# Fitting a nanobody to a MIP18 family-like domain

The surface this nanobody covers on its target, a MIP18 family-like domain-containing protein, runs from an N-terminal helix across an exposed strand edge to a charged helical patch.

Target sequence: MAEEIQLIDALKQVIDPELMVNIVDLGLVYDIAQEEEGVVQVQMTLTSPACPAGPQIISQAKMALEGVEDVNEAKIELVMSPPWSPERMTDDARDQLGIF

Starting nanobody: DVQLVESGGGLVQPGGSLRLSCAASGRTSSILGMGWFRQAPGKAREFVVAINYPGSIDDAVSLEGRFTISRDNAKNTVYLQINSLRPEDTAVYYCASRDLYFRNSVTYPEKYDYWGQGTLVTVSS

Structure prediction before any mutation:
């Protein structure tokens, strides 16, 4: 199985192009599960249901995870509930964006 | 920081039911999962059930589905419904929350960041 830090670091490579913040620090990642045979499943959301960058973000998350050693396939599930809110961002992301 | 307060414990008869509550306060926006553990006298803390942020549930197979978790997001509260109570269910029941993404770790107490003080459930013999 891949190390948890490697999966998080891979997802941090994925940048929301409108906010210029990675998806982990934005709080878009809700759940990660590693299954047998190198399968990684991720439940994540978008900043809004109509985010135009949604397909790009999902594709980049899949590719980034599949670049990690011991990961054979990544499956990204988009979930709309609970909805994202700015409260889910890390303190560093909130400071970077000036949200408090 | 997150504060967790359990309630609803007490003395019950075998075959009865009990509903425990766990109210979360503080920085609840960081929570990605909540769960219930229990500890009987002289035993290690044991996983009972957990729910992740999107609502997926993991339960201990040995408990035969008698323990059901539910959640009220508006109140930042999870509940544990305990049915068909047995004397061996006597324990202190703890609520815990985690900020971690990884579901593979939900049965391990050390992966939970915050804990309540516990509520005692006693099932008379």
């Amino acid at each position: 199985m891949a190390e948890e830090i490697q999966l998080i670091d891979a997802l941090k490579q994925v940048i929301d192009p409108e906010l210029m913040v990675n998806i982990v620090d934005l709080g878009l990642v809700y759940d990660i599960a590693q299954e047998e045979e190198g399968v990684v499943q991720v439940q994540m959301t978008l900043t809004s249901p109509a985010c135009p960058a949604g397909p790009q973000i999902i594709s980049q998350a899949k590719m980034a995870l599949e670049g990690v050693e011991d990961v054979n396939e990544a499956k990204i599930e988009l979930v709309m509930s609970p909805p994202w809110s700015p409260e889910r961002m890390t303190d560093d992301a909130r400071d970077q964006l000036g949200i408090f | 920081d997150v504060q967790l307060v359990e309630s609803g414990g007490g003395l019950v008869q075998p075959g009865g039911s009990l509903r425990l509550s766990c109210a979360a306060s503080g920085r609840t926006s960081s929570i990605l999962g909540m769960g219930w553990f229990r500890q009987a006298p002289g035993k290690a803390r044991e996983f009972v059930v957990a729910i992740n942020y999107p609502g997926s549930i993991d339960d201990a197979v040995s408990l035969e589905g008698r323990f059901t978790i539910s959640r009220d997001n508006a109140k930042n509260t999870v509940y544990l419904q305990i049915n068909s109570l047995r004397p061996e269910d006597t324990a202190v029941y703890y609520c815990a929350s985690r900020d971690l993404y990884f579901r593979n770790s939900v049965t391990y107490p050390e992966k939970y960041d915050y804990w309540g003080q516990g509520t005692l459930v006693t099932v008379s013999s």

Every structure and binding outcome here is computed rather than measured. Each candidate modifies the current lead, the best design so far, and its substitutions carry forward only if it takes over. Target residues are marked as such; all others belong to the nanobody.

## CDR3 and the strand edge

Is there any binding benefit from R103L+S105G?

Result: None; it is a large predicted liability. In the starting design, Arg103 lies against target Asp31 and Ala33 and pairs its backbone with target Ile32, while Ser105 hydrogen-bonds to target Glu4. The candidate cannot be placed reliably, and neither substitution can be blamed alone.

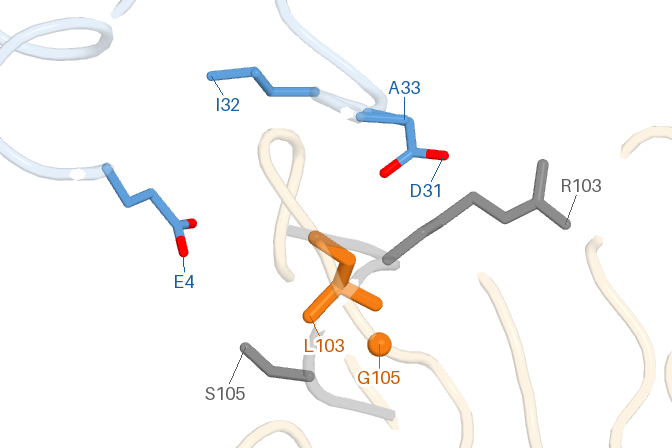
R103L+S105G beside target Glu4, Asp31, Ile32 and Ala33, with old side chains gray, new ones orange and target residues blue. These views use one predicted model apiece and draw its polar contacts as dashes; a bond that most other predictions lack is treated as absent in the text.

What is the expected affinity change for D99N+Y108L?

Result: An increase, making this the current lead. Neither position touches the target consistently, before or after, so the effect may be indirect. Elsewhere, Leu32 gains contact with target Arg88, and Leu100 replaces Tyr101 against target Ile8.

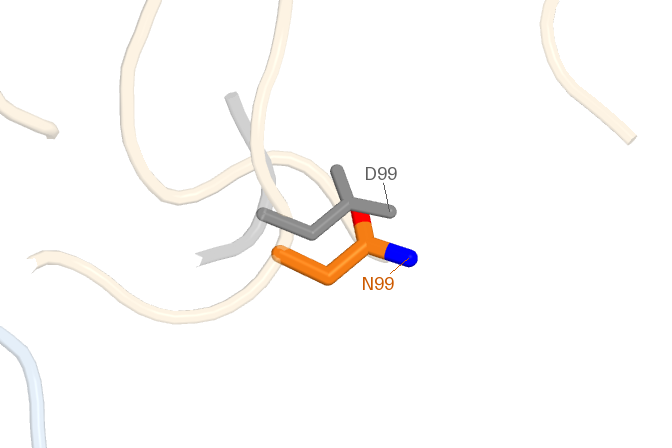
D99N, with no target residue close enough to draw.

Should R103G+N104G be avoided?

Result: Yes, predicted binding drops sharply, with no dependable pose. The current lead has Arg103 salt-bridged to target Asp31, and Asn104 against target Met1 and Gln34. Glycines remove those side chains and may also loosen the loop.

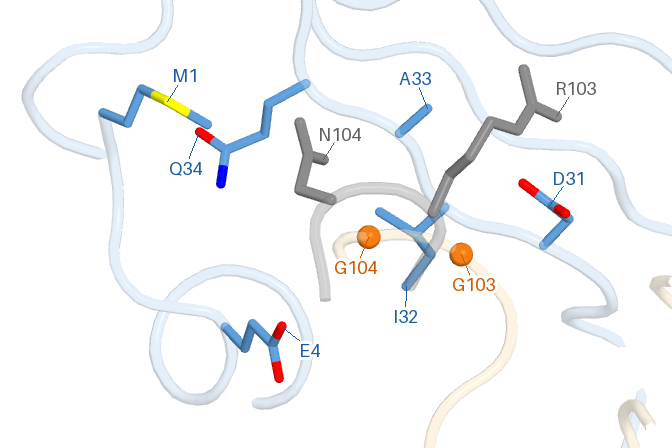
R103G+N104G laid onto the earlier pose, near target Met1, Asp31 and Gln34.

Does K111R bring any binding benefit?

Result: No, it is a predicted liability. Lysine and arginine both form a salt bridge with target Glu4, and the contacts do not explain the decline.

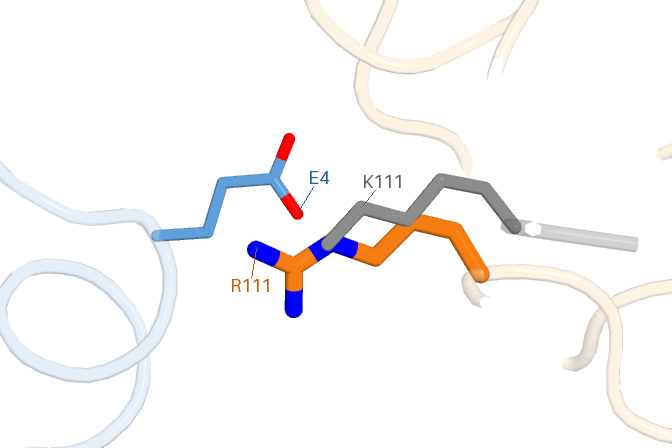
K111R beside target Glu4.

## CDR2 and CDR3 around target Tyr30 and Asp31

How is affinity expected to change with P54Y+R103V?

Result: It decreases. Position 54 trades target Tyr30 for target Ser81 and Pro82, and Tyr53 also leaves target Tyr30. Val103 keeps the backbone bond to target Ile32 but cannot salt-bridge to target Asp31. Either substitution could be responsible.

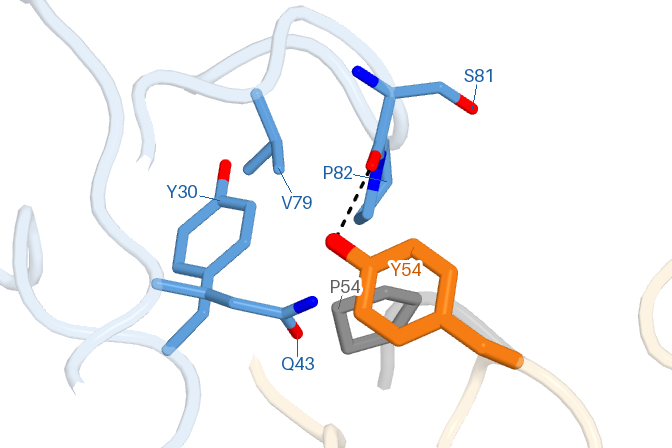
P54Y among target Tyr30, Ser81 and Pro82.

Is P54L+N104G a pair to avoid?

Result: Yes, modelled binding falls steeply. Where Pro54 rests on target Tyr30, leucine only grazes target Gln43. Gly104 gives up the packing and hydrogen bond at target Gln34, so both loops lose support.

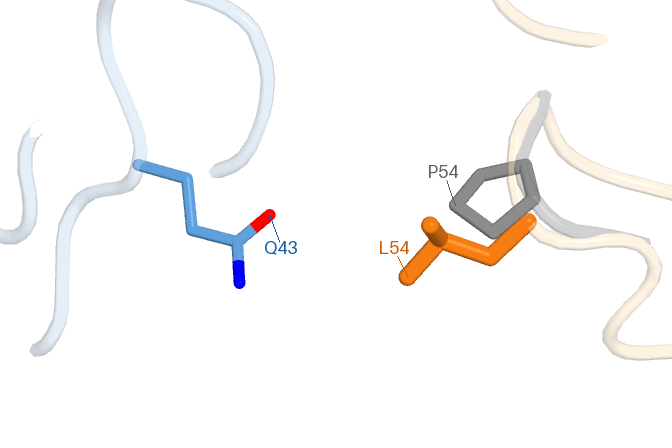
P54L near target Gln43, with the old binder laid onto the new pose.

Is anything gained from F102Y+R103Q?

Result: No, the predicted loss is large, and the pose becomes uncertain. Phe102 sits among target Glu4, Leu7, Ile8 and Ile32, a mostly greasy site that may resist a hydroxyl. Glutamine also removes the charge that pairs with target Asp31.

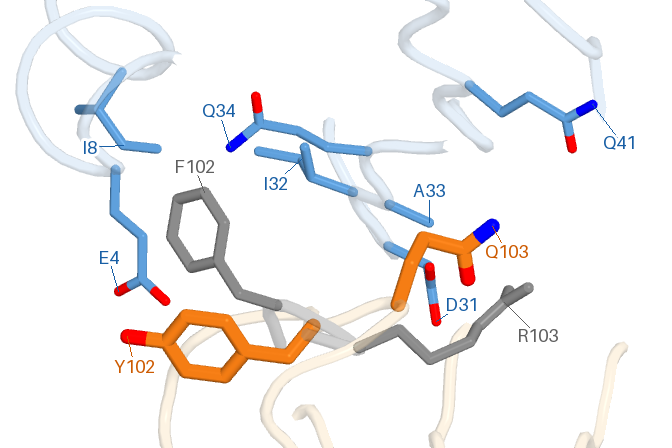
F102Y+R103Q laid onto the earlier pose, near target Ile8, Asp31 and Ile32.

What affinity change is expected from Y53K+P54L?

Result: A decrease. Tyr53 contacts target Tyr30, Pro82 and Arg88; lysine keeps only the proline contact and brings a positive charge near target Arg88. That repulsion may outweigh Leu54's packing against target Tyr30 and Gln43.

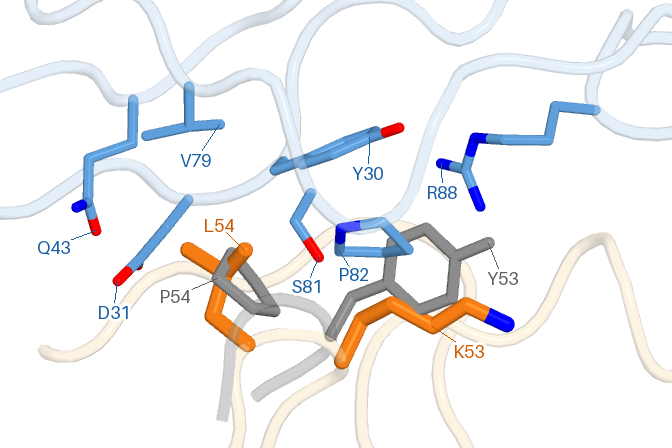
Y53K+P54L among target Tyr30, Gln43, Pro82 and Arg88.

Should Y101K+K111R be avoided?

Result: No, it boosts predicted binding and becomes the current lead. Like tyrosine, Lys101 lies against target Asp31 and bonds to the target Ile32 backbone, but it adds a salt bridge to that aspartate and a backbone bond with target Tyr30. Arg111 keeps the bridge to target Glu4 and adds packing. Since K111R alone is unfavorable, Y101K probably drives the gain.

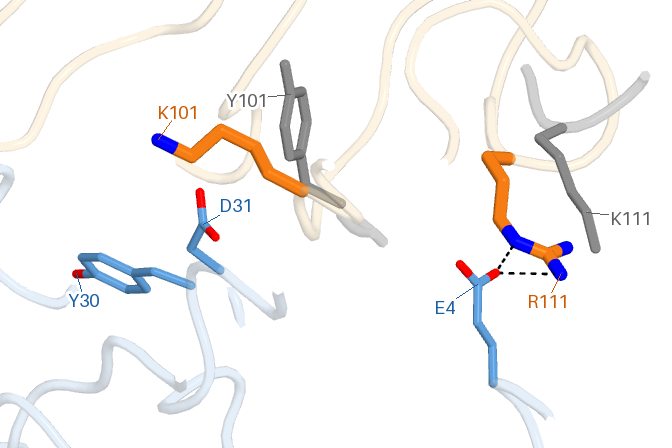
Y101K+K111R with target Glu4, Tyr30 and Asp31.

Is there any binding benefit from F102R?

Result: None; it is a severe predicted liability. Phenylalanine nestles against target Glu4, Ile8 and Ile32, whereas arginine merely brushes target Asp31 in a shifted pose. This site appears to need a nonpolar side chain.

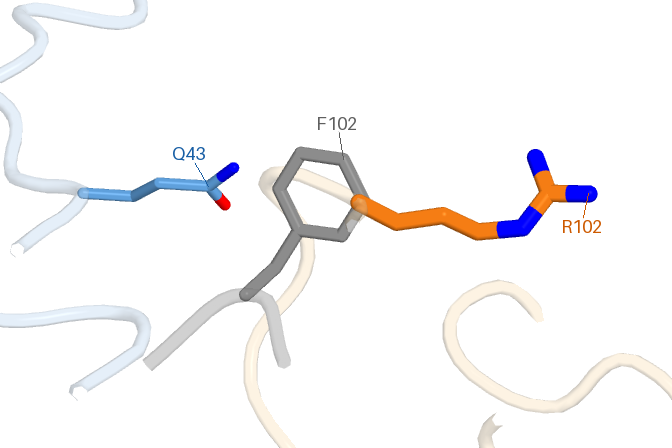
F102R near target Gln43, with the old binder laid onto the new pose.

## Around the target's N-terminal helix

What is the expected affinity change for K101G+R111N?

Result: A large decrease. Gly101 preserves the backbone bonds but loses the salt bridge to target Asp31, and the shorter, neutral Asn111 hardly reaches target Glu4. Backbone pairing seems unable to make up for the lost charge pairs.

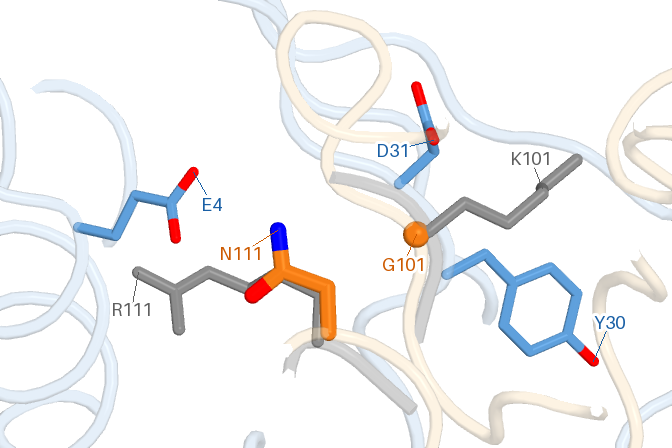
K101G+R111N with target Glu4, Tyr30 and Asp31.

Should a designer steer clear of I31P+R111K?

Result: Yes, computed binding is far weaker. Position 31 loses its faint touch on target Arg88, and Ser30 and Leu32 stop packing there, perhaps because proline reshapes CDR1. Lys111 also fails to keep the salt bridge to target Glu4.

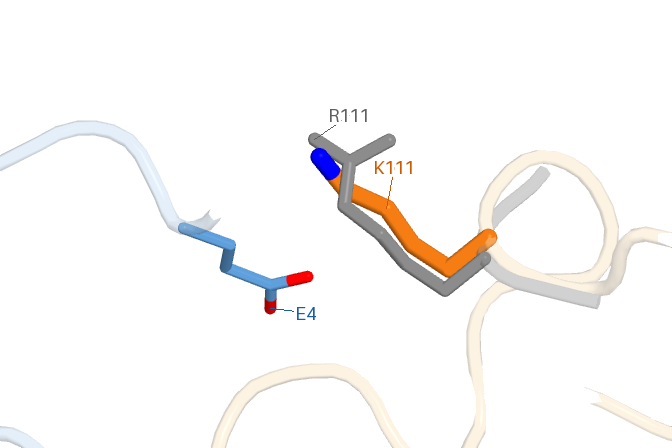
R111K near target Glu4, with the old binder laid onto the new pose.

Does binding benefit from S105N?

Result: No, it is predicted to suffer badly. Serine's hydrogen bond to target Glu4 disappears, along with Phe102's contact with target Ile8 and Lys101's backbone bond to target Ile32. The larger amide may nudge the loop out of position.

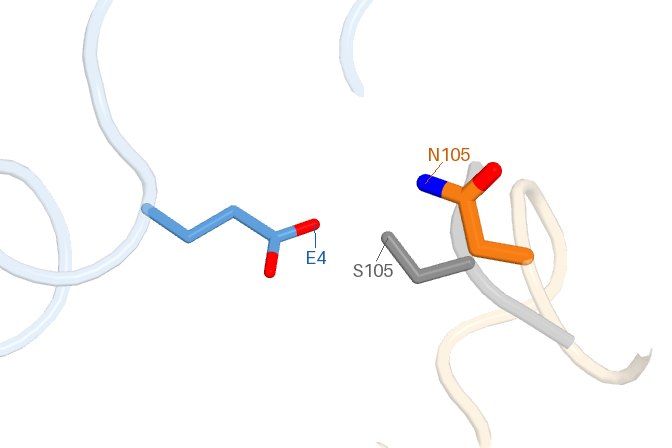
S105N beside target Glu4.

## CDR1 and the charged helical patch

How is affinity expected to respond to T28Y?

Result: With a large decrease. Both residues only skim target Glu87, but neighboring Ser29 loses its packing and backbone hydrogen bond there. The bulky ring may disturb the loop's local shape.

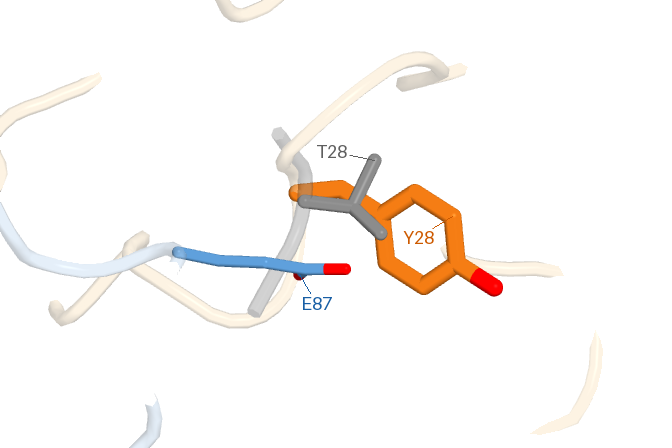
T28Y beside target Glu87.

Should S29Y+L100W be avoided?

Result: Yes, predicted binding plunges, and no trustworthy pose emerges. In the current lead, Ser29 hydrogen-bonds to target Glu87 and Leu100 fits against target Val29 and Ile32. Either site may lack room for a large aromatic.

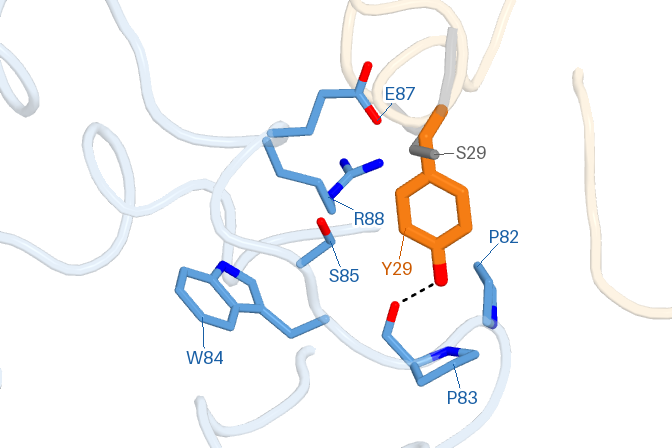
S29Y among target Trp84, Ser85, Glu87 and Arg88.

Is any benefit to be had from R27W+R111Y?

Result: None; it is a major predicted liability, with no reliable placement. The substitutions remove the charges that link Arg27 to target Asp91 and Arg111 to target Glu4, plausibly loosening both ends of the interface.

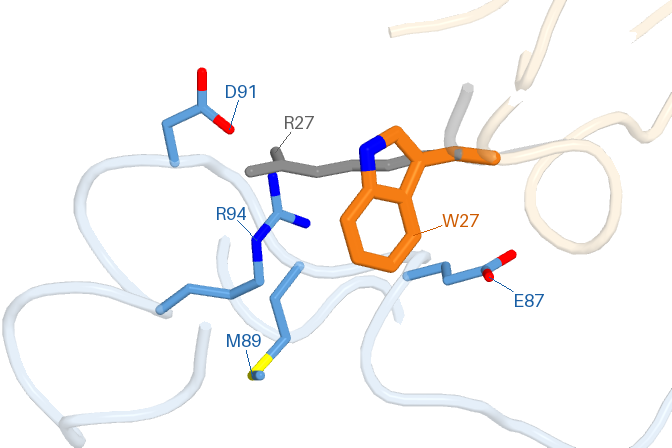
R27W near target Glu87, Asp91 and Arg94.

## The flanks of CDR3

What affinity change is expected for G55A+R111W?

Result: A large decrease. Position 55 makes no lasting contact either way. Trp111 lies against target Glu4 and Ile8 but forfeits the salt bridge, suggesting that packing cannot replace charge here, though alanine could also strain CDR2.

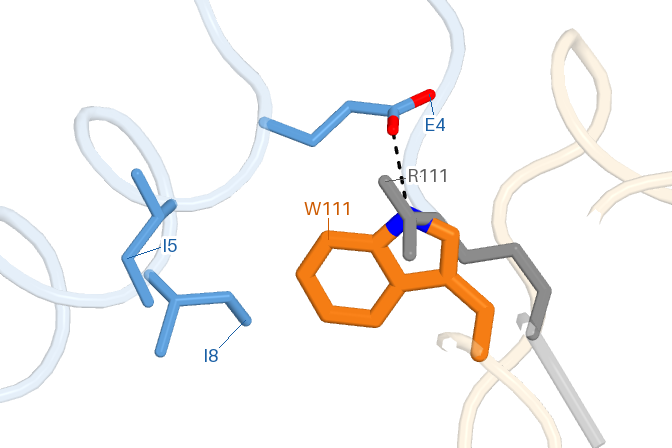
R111W beside target Glu4, Ile5 and Ile8.

Is R98Y one to avoid?

Result: No, it improves predicted binding and becomes the current lead. Neither arginine nor tyrosine holds a steady contact here, although Tyr53 gains packing against target Pro82. The contacts offer no direct explanation.

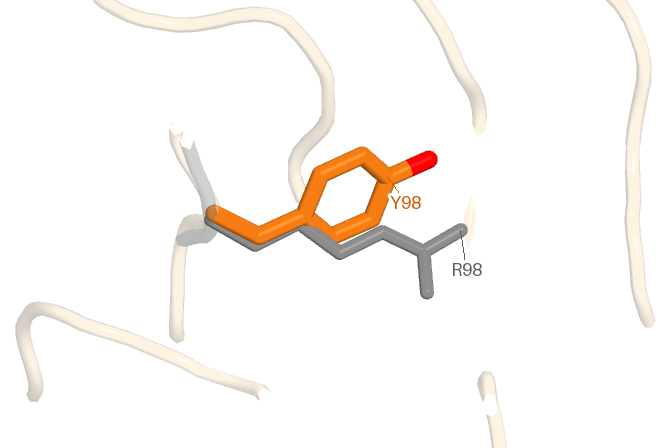
R98Y, with no target residue close enough to draw.

## The whole interface

The best design carries R98Y+D99N+Y101K+Y108L+K111R. It is predicted to bind far better than the starting nanobody, and its interface is modelled with confidence.

Final sequence: DVQLVESGGGLVQPGGSLRLSCAASGRTSSILGMGWFRQAPGKAREFVVAINYPGSIDDAVSLEGRFTISRDNAKNTVYLQINSLRPEDTAVYYCASYNLKFRNSVTLPERYDYWGQGTLVTVSS

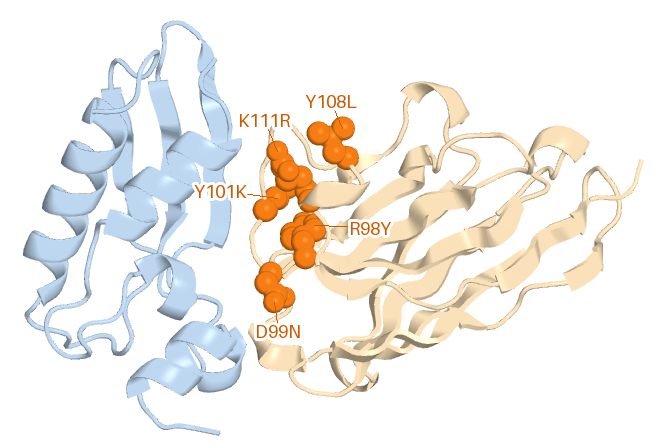
The final complex, with the target pale blue, the nanobody pale orange and side chains that differ from the start as orange spheres.

The predictions favor a CDR3 whose backbone pairs with target Tyr30 and Ile32, with positive side chains at 101 and 103 beside target Asp31. In the final model, Arg103 holds the salt bridge while Lys101 packs alongside. Nonpolar Leu100 and Phe102 cover the patch around target Ile32, and Asn104 reaches target Gln34. Target Glu4 is best served by a small hydrogen-bonding Ser105 and a positive residue at 111, though arginine is not better than lysine by itself.

Across the interface, the models favor Arg27 near target Asp91, compact Thr28 and Ser29 at target Glu87, and aromatic Tyr53 on target Pro82. Tyr98 and the Asn99 and Leu108 pair seem to help largely indirectly.

The predictions argue against a charged or more polar residue at 102, lysine at 53 near target Arg88, bulky rings or proline in CDR1, glycines along the contacting stretch of CDR3, and removing the positive charges that face the target's acids. Many of these warnings come from paired substitutions, so they are firmest for F102R, S105N and T28Y, each tested alone.